The target is the resolvase/invertase-type recombinase catalytic domain-containing protein from the Wolbachia endosymbiont of Folsomia candida.

Target sequence: MEVQMEVVGLYIVSKKQRKQIEELKNRIIKDGHDLLEENEFIGKAELESLRYQVAKGRIEKIYVYSPDDLSEKFADQIKLVREFHQAGAEVIFLKHETKGLISSLLWKSQWAMEKYKHAMEWQIS

Starting minibinder sequence: MSSELRRELKRLRHEFEEAMLEVLEKFAEKVDDLLEENGEISEEERERLEREAAREMDRIVDRFIPPLRRLRR

Predicted starting complex, target first:
Amino acid sequence: MEVQMEVVGLYIVSKKQRKQIEELKNRIIKDGHDLLEENEFIGKAELESLRYQVAKGRIEKIYVYSPDDLSEKFADQIKLVREFHQAGAEVIFLKHETKGLISSLLWKSQWAMEKYKHAMEWQIS
Amino acid sequence: MSSELRRELKRLRHEFEEAMLEVLEKFAEKVDDLLEENGEISEEERERLEREAAREMDRIVDRFIPPLRRLRR
């Protein structure tokens, strides 16, 4: 009974993205997490609330549909991911594609991070 | 698994991820700067920047594998 539950959050820019919101919720359930209604950040204005909660250490993992939901500019997308990471929160993208020019690098970095995590788990088995 | 080992693995993962994100931020800033200055970025320049960033990411992977393997012992 020593399961350590992670506090997760969901962020998306518009409640009109109903299919994508359901995909995010399904992925959160598939990953074994319980999403509290207070941690559903739906709407562009909710980004600041999310940033505040993460900075307080209240959210440990953030599910986002794509990097474009975070910002229209590449550097701002990465700065937000890094801000969250430095506060102890991991960002999970369901899609890695962005209108920006560095989507291949986003993909490569996430792939490398997942491969390192897998190698880590293998080392302790 | 000991709590010491679990703590060290978490530290290594965090450092690896931070290093990767730093590379991403650095190249994202270069791309945004070029777009702001020139209104566009040529396919050649984009490919060059992507190759350069990928090489830095590959170096980070290579740097972080040996410490991980040492923890197995």
């Amino acid at each position: 009974m020593e399961v350590q539950m992670e506090v997760v959050g969901l962020y998306i820019v518009s409640k009109k993205q109903r299919k994508q919101i359901e995909e995010l919720k399904n992925r959160i359930i598939k990953d074994g997490h319980d999403l509290l209604e207070e941690n559903e950040f739906i709407g562009k204005a909710e980004l600041e609330s999310l940033r505040y909660q993460v900075a307080k250490g209240r959210i440990e993992k953030i599910y986002v549909y794509s990097p474009d939901d975070l910002s229209e500019k590449f550097a701002d997308q990465i700065k937000l991911v890094r801000e969250f990471h430095q506060a102890g929160a991991e960002v999970i993208f369901l899609k890695h594609e962005t209108k920006g020019l560095i989507s291949s690098l986003l993909w490569k970095s996430q792939w490398a991070m997942e491969k390192y995590k897998h190698a880590m788990e293998w080392q302790i088995s | 698994m000991s709590s010491e080992l679990r703590r060290e693995l978490k530290r290594l993962r965090h450092e690896f991820e931070e290093a990767m994100l730093e590379v991403l931020e650095k190249f994202a800033e270069k791309v945004d700067d070029l777009l702001e200055e020139n209104g566009e970025i040529s396919e050649e320049e984009r490919e060059r920047l992507e190759r350069e960033a990928a090489r830095e990411m590959d170096r980070i992977v290579d740097r972080f594998i040996p410490p991980l393997r040492r923890l197995r012992r």

All structures and binding outcomes here are computed predictions, not measurements.

## Design 1: E22D and L35Q

In the binder's first helix, E22 rests against target R82, while L35 grazes target L101. Are E22D and L35Q together predicted to be beneficial, detrimental or neutral?

Detrimental, so the starting design remains the incumbent, the best so far. No reliable bound arrangement emerges, and neither swap can be blamed alone.

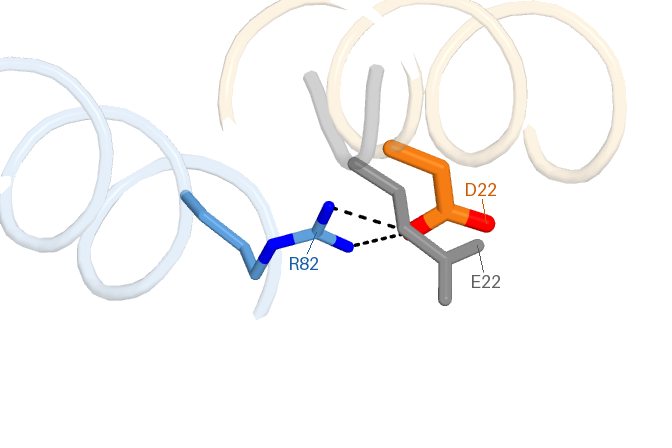
E22D beside target R82, with the old side chain gray, the new one orange and target residues blue. Each close-up shows one of several predicted models, with close polar atoms joined by dashes; the text goes by what most predictions agree on, which may be fewer bonds.

## Design 2: L24M

Binder L24, in the first helix, nestles among target I78, L105, L106 and S109. Does L24M compromise predicted binding relative to the incumbent?

Yes, it does. Methionine keeps the other neighbors but loses target L105, and elsewhere binder D58 loses its salt bridge to target K108. Branched leucine may fill this mostly nonpolar site better than a flexible chain.

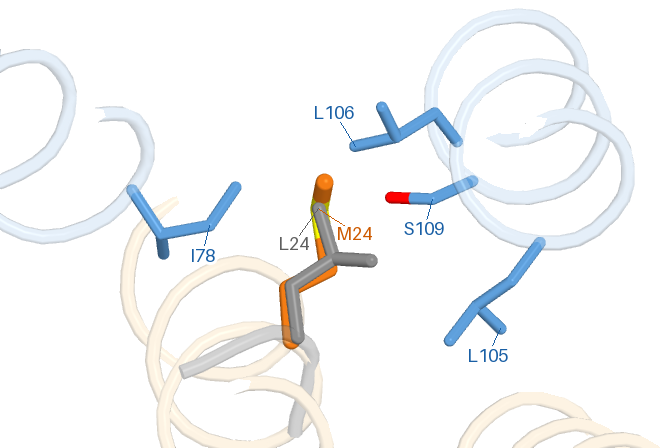
L24M among target I78, L105, L106 and S109.

## Design 3: L9M, F16H and E25D

Along the binder's first helix, L9 touches target M120 and I124, and F16 meets target A112, M113 and Y116. Binder E25 lies against target I78 and K79 and pairs with R82. Are L9M, F16H and E25D harmful or helpful to the modelled complex?

Harmful. The binder's placement becomes uncertain. Histidine may be too polar for its patch, or aspartate too short, but the effects cannot be separated.

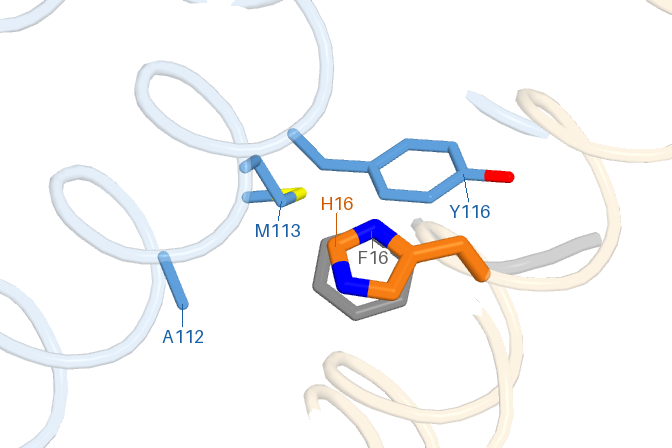
F16H with target A112, M113 and Y116.

## Design 4: D32I, M57Y and R72K

Binder D32 hydrogen-bonds to the backbone of target A75. In the binder's second helix, M57 contacts target L105, K108 and S109, and in its tail, R72 touches target Q123. Do D32I, M57Y and R72K strengthen the binder's predicted hold?

No, it gets much weaker, with no dependable bound structure. Isoleucine's side chain cannot hydrogen-bond and tyrosine may crowd the target helix, so either could contribute.

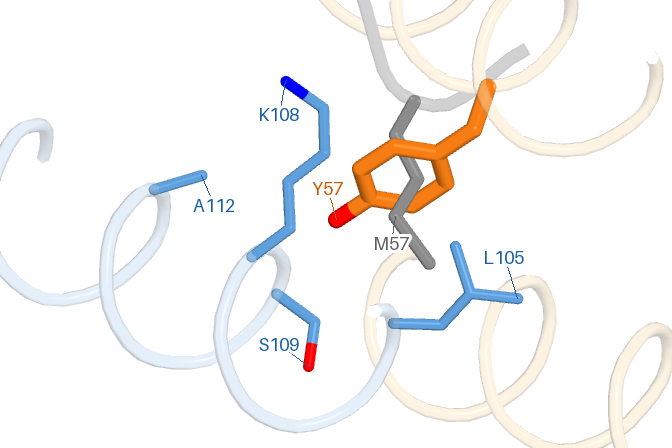
M57Y laid onto the earlier design's pose, with target L105, K108, S109 and A112.

## Design 5: F16W, E18V and E25H

Binder E18 and E25 both form salt bridges with target R82, and E18 also hydrogen-bonds to target H85 and Q86. Binder F16 sits against target A112, M113 and Y116. Do F16W, E18V and E25H affect binding?

They seem to: predicted binding weakens sharply. The new contacts cannot be read reliably. Removing both acidic partners of target R82 is a plausible cause, though tryptophan's bulk could also matter.

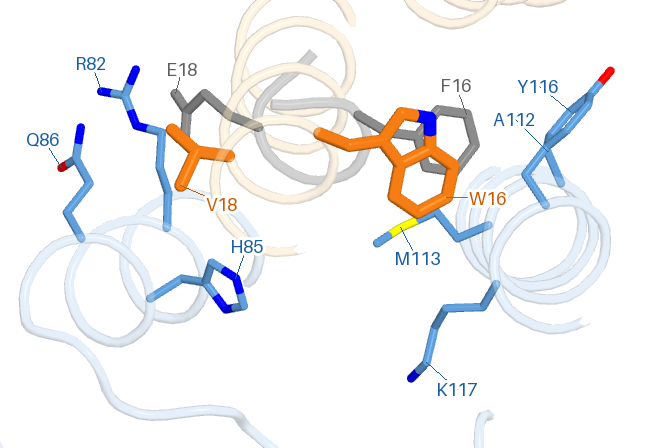
F16W and E18V with target R82, H85, Q86, A112, M113, Y116 and K117.

## Design 6: E17M and E50Y

Binder E17 touches target M113 and H85, hydrogen-bonding to the latter. Binder E50, in the second helix, hydrogen-bonds to target S104 and touches L105. Is the predicted effect of E17M with E50Y beneficial, detrimental or neutral?

Neutral, so the incumbent stays. Methionine still lies against target H85 and M113, and tyrosine covers target L101, S104 and L105. Added nonpolar contact may offset the lost hydrogen bonds.

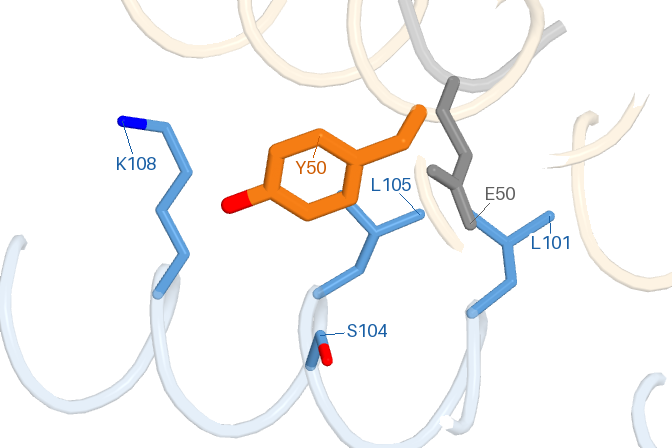
E50Y near target L101, S104, L105 and K108.

## Design 7: L12M, L24F and E29A

Binder L12 only brushes target Y116, as binder E29 does target A75 and K79. Binder L24 sits among target I78, L105, L106 and S109. Do L12M, L24F and E29A compromise predicted binding?

Yes, severely, and no trustworthy complex emerges. Position 24 is the most engaged of these, so an oversized ring there is the leading suspect, although that swap is not isolated.

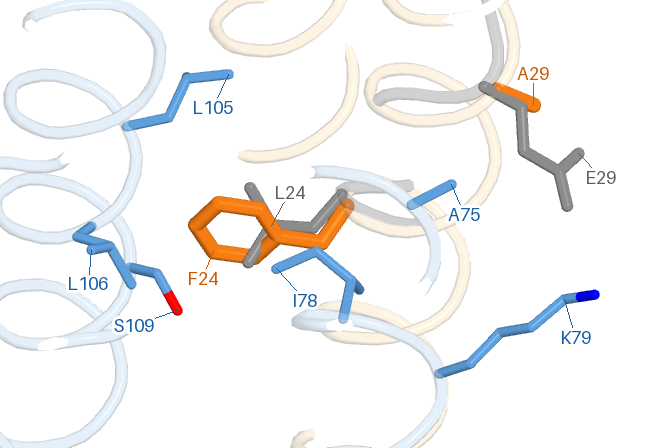
L24F and E29A with target A75, I78, K79, L105, L106 and S109.

## Design 8: H14N and R72Q

Binder H14 leans on target H85, and binder R72 on target Q123. Are H14N and R72Q expected to harm or help the complex?

They are expected to harm it. Both side chains shrink and may lose contact, but the binder's position is too uncertain to establish a cause.

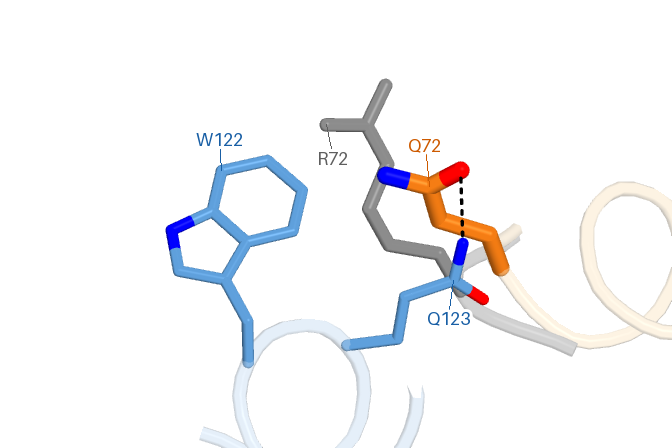
R72Q beside target W122 and Q123.

## Design 9: F64L

Binder F64, in the second helix, meets target Y116 through packing and a backbone hydrogen bond. Does F64L strengthen the binder's hold?

No, predicted binding gets weaker, and the binder finds no well-defined position. Leucine is still hydrophobic, which suggests that the ring's size or flat shape matters beside target Y116.

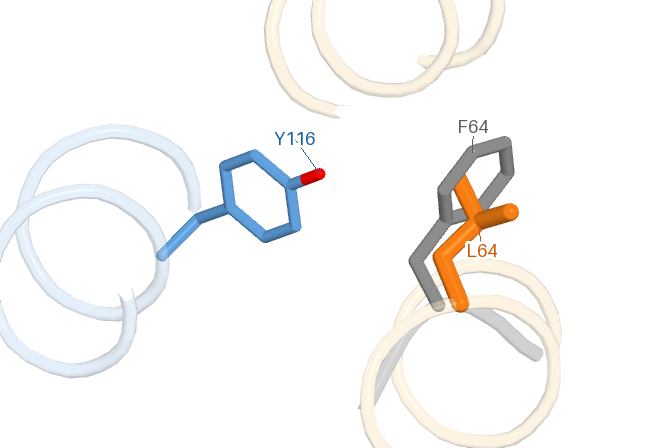
F64L next to target Y116.

## Design 10: M20L and L21F

Midway along the binder's first helix, M20 touches target S109, and L21 contacts target V81, R82, H85 and M113. Do M20L and L21F affect binding?

They seem to: predicted binding improves greatly, and this becomes the incumbent. Binder F21 keeps the same neighbors, L20 meets target A112 and M113, and binder E22 gains a salt bridge to target R82. The pair probably fills the space between the target's helices more fully, though neither swap is tested alone.

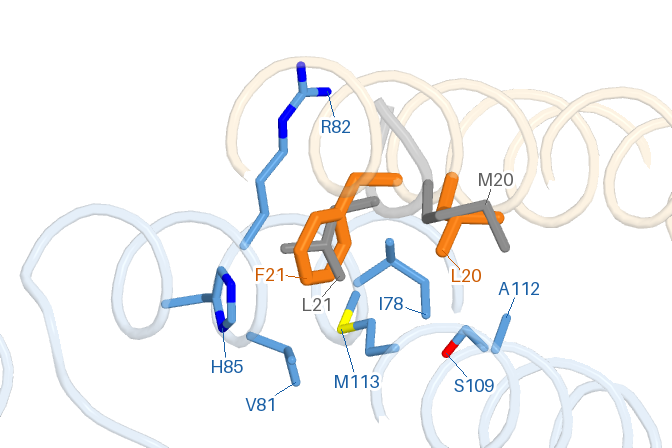
L21F and M20L with target I78, V81, R82, H85, S109, A112 and M113.

## Design 11: F27P and R69E

Binder F27 skims target L105, while binder R69 makes glancing contact with target A119, W122 and Q123. Are F27P and R69E predicted to be beneficial, detrimental or neutral?

Detrimental. Binder E69 gains a backbone hydrogen bond with target Q123, but binder L20 slips from target A112, and binder E25 from target K79. Proline, which just reaches target I102, lacks the backbone NH that helices rely on and may distort the first helix.

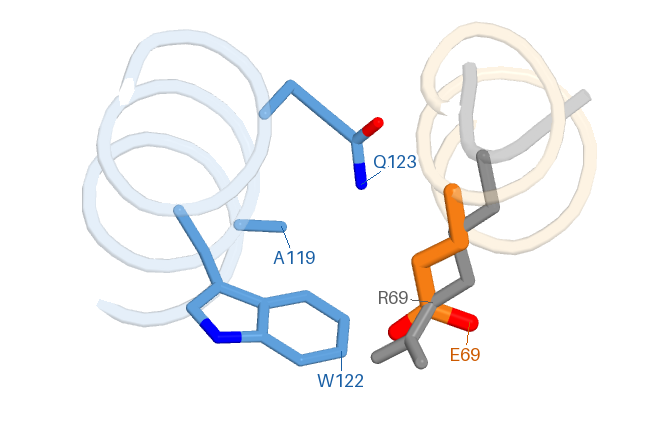
R69E with target A119, W122 and Q123.

## Design 12: E18L and L71V

Binder E18 forms a salt bridge with target R82 and a hydrogen bond with Q86. Binder L71 hardly reaches target Q123. Do E18L and L71V compromise predicted binding?

Yes, they do. Binder L18 only grazes target R82, binder V71 has no lasting contact, and binder E22 loses its salt bridge too. The loss of polar partners for target R82 seems the likeliest cause.

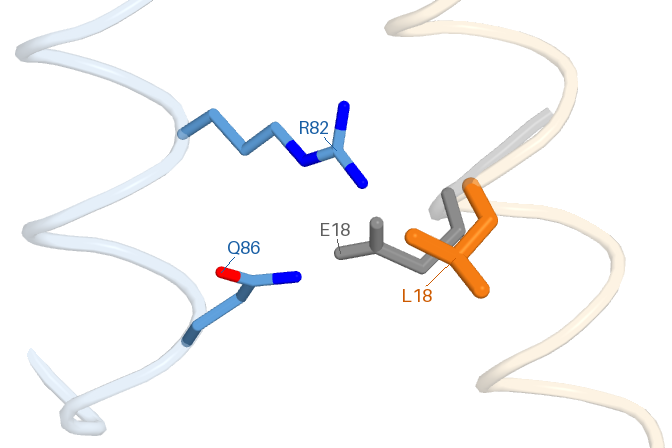
E18L beside target R82 and Q86.

## Design 13: V31W

Late in the binder's first helix, V31 touches target F74 and L101. Is V31W harmful or helpful to the modelled complex?

Harmful. Tryptophan keeps both neighbors and adds target loop residues K99 and G100, but binder R46 loses target L101, and binder E25 loses target K79. The large ring may win its contacts by displacing more useful ones.

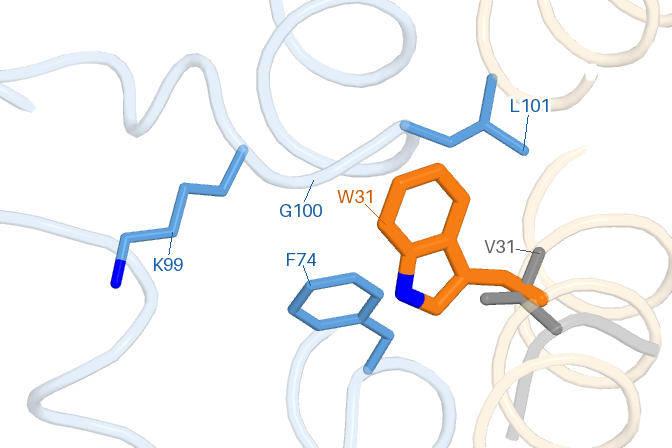
V31W with target F74, K99, G100 and L101.

## Design 14: E17Q and R72E

Binder E17 hydrogen-bonds to target H85 and lies against both H85 and M113. Binder R72 now only brushes target Q123. Do E17Q and R72E strengthen the binder's hold?

No, predicted binding gets weaker. Glutamine keeps target M113 but loses H85, and binder E72 makes no stable contact. Losing the histidine may be the cost, though the tail's charge reversal could contribute.

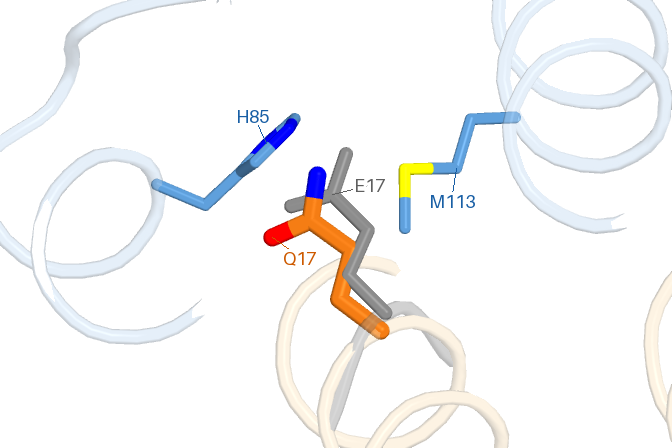
E17Q near target H85 and M113.

## Design 15: E17I

Here binder E17, the partner of target H85 and M113, changes alone. Does E17I affect binding?

It seems to: predicted binding weakens. Isoleucine, like glutamine, retains only target M113. Methionine in the neutral design 6 still reaches target H85 without a hydrogen bond, so contact with that ring may matter more than the bond itself.

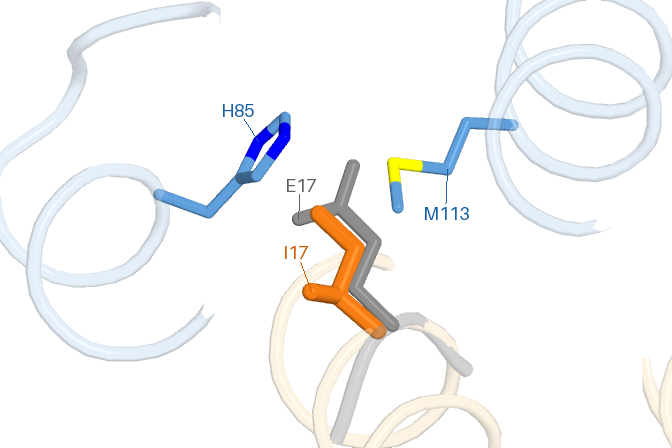
E17I near target H85 and M113.

## Design 16: E22D

In the incumbent, binder E22 forms a salt bridge with target R82. Is E22D predicted to be beneficial, detrimental or neutral?

Beneficial, and the swap is carried forward. Aspartate keeps the same bridge, so the contacts do not explain the gain; perhaps a shorter chain gives up less freedom on binding. The loss in design 1 may therefore reflect L35Q or the different neighbors at binder positions 20 and 21.

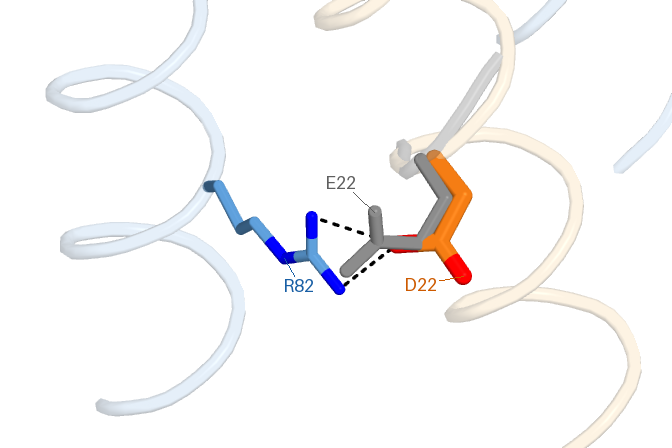
E22D beside target R82.

## Design 17: F16L and L20I

Binder F16 contacts target A112 and Y116, while binder L20 contacts target A112 and M113. Do F16L and L20I compromise predicted binding?

No, the design roughly matches the incumbent, which stays. Binder L16 keeps target Y116, and binder I20 shifts to target S109. New contacts, including binder V61 against target A112, may make up for those lost.

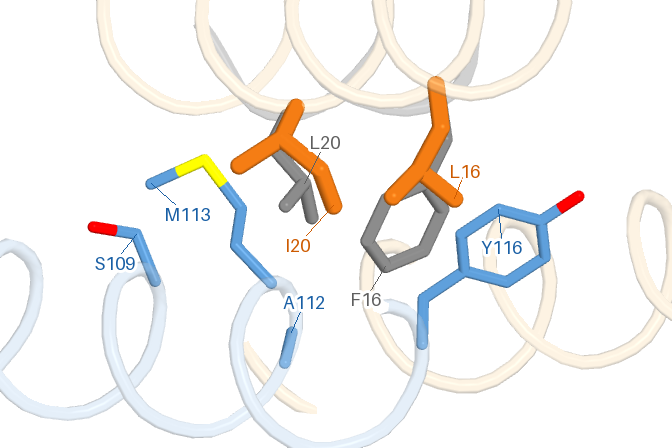
F16L and L20I with target S109, A112, M113 and Y116.

## Design 18: R13Q, V31A and A53W

Binder R13 lies along target Y116 and M120, with a backbone hydrogen bond to Y116. Binder V31 touches target F74, and A53, in the binder's second helix, touches target L105. Are R13Q, V31A and A53W harmful or helpful to the modelled complex?

Helpful, and all three enter the incumbent. Glutamine keeps the packing without the hydrogen bond, alanine touches target F74 and I102, and tryptophan rests on target L105. Binder L24 also gains target L106. Less bulk at 31 and more at 53 may seat the helices better, but no single swap can be credited.

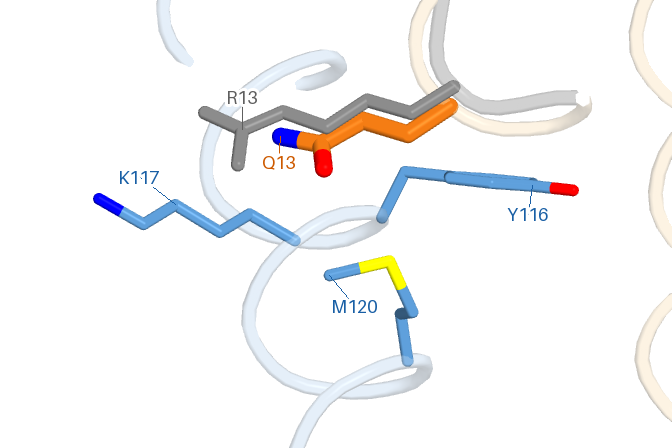
R13Q with target Y116, K117 and M120.

## Design 19: K10R and E18S

Binder K10 lightly touches target M120, while binder E18 pairs with target R82 and hydrogen-bonds to Q86. Do K10R and E18S strengthen the binder's hold?

No, predicted binding stays roughly where it is, and neither swap is kept. Binder R10 remains marginal, while serine hydrogen-bonds to target R82. Valine and leucine side chains cannot do that, which suggests that polarity at 18 matters more than charge.

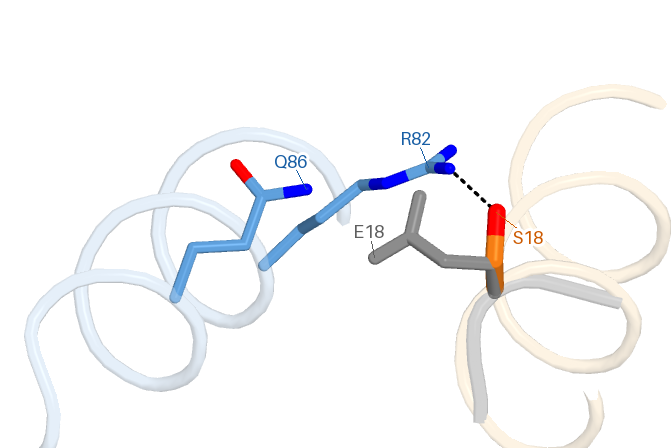
E18S beside target R82 and Q86.

## What the predictions favor

Design 18 is the best overall, with far better predicted binding than the start and a confidently modelled interface. It carries R13Q, M20L, L21F, E22D, V31A and A53W.

Final sequence: MSSELRRELKRLQHEFEEALFDVLEKFAEKADDLLEENGEISEEERERLEREWAREMDRIVDRFIPPLRRLRR

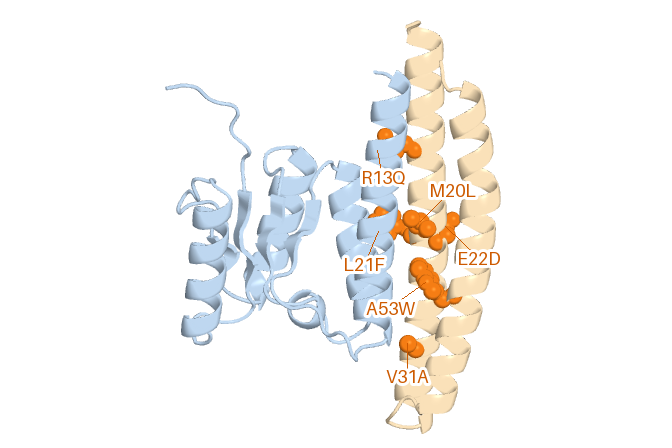
The final complex, with the target pale blue, the binder pale orange and side chains that differ from the start as orange spheres.

The predictions favor a hydrophobic face along the binder's first helix. Phenylalanine at 21, introduced with leucine at 20, meets target V81, R82, H85 and M113, while leucine at 24 fits among target I78, L105, L106 and S109. Around target Y116, phenylalanine is preferred to leucine at binder position 64, whereas 16 tolerates leucine, at least alongside L20I. Alanine at 31, tryptophan at 53 and glutamine at 13 are favored as a group.

Beside this face, the predictions favor polar partners for target R82: aspartate at binder position 22, glutamate at 25 and a hydrogen-bonding side chain at 18. Binder position 17 does best with a side chain that reaches target H85, as glutamate does.

Single swaps argue against isoleucine at 17, methionine at 24, tryptophan at 31 and leucine at 64. Combined swaps warn, less directly, against phenylalanine at 24, proline within the first helix and nonpolar residues at 18.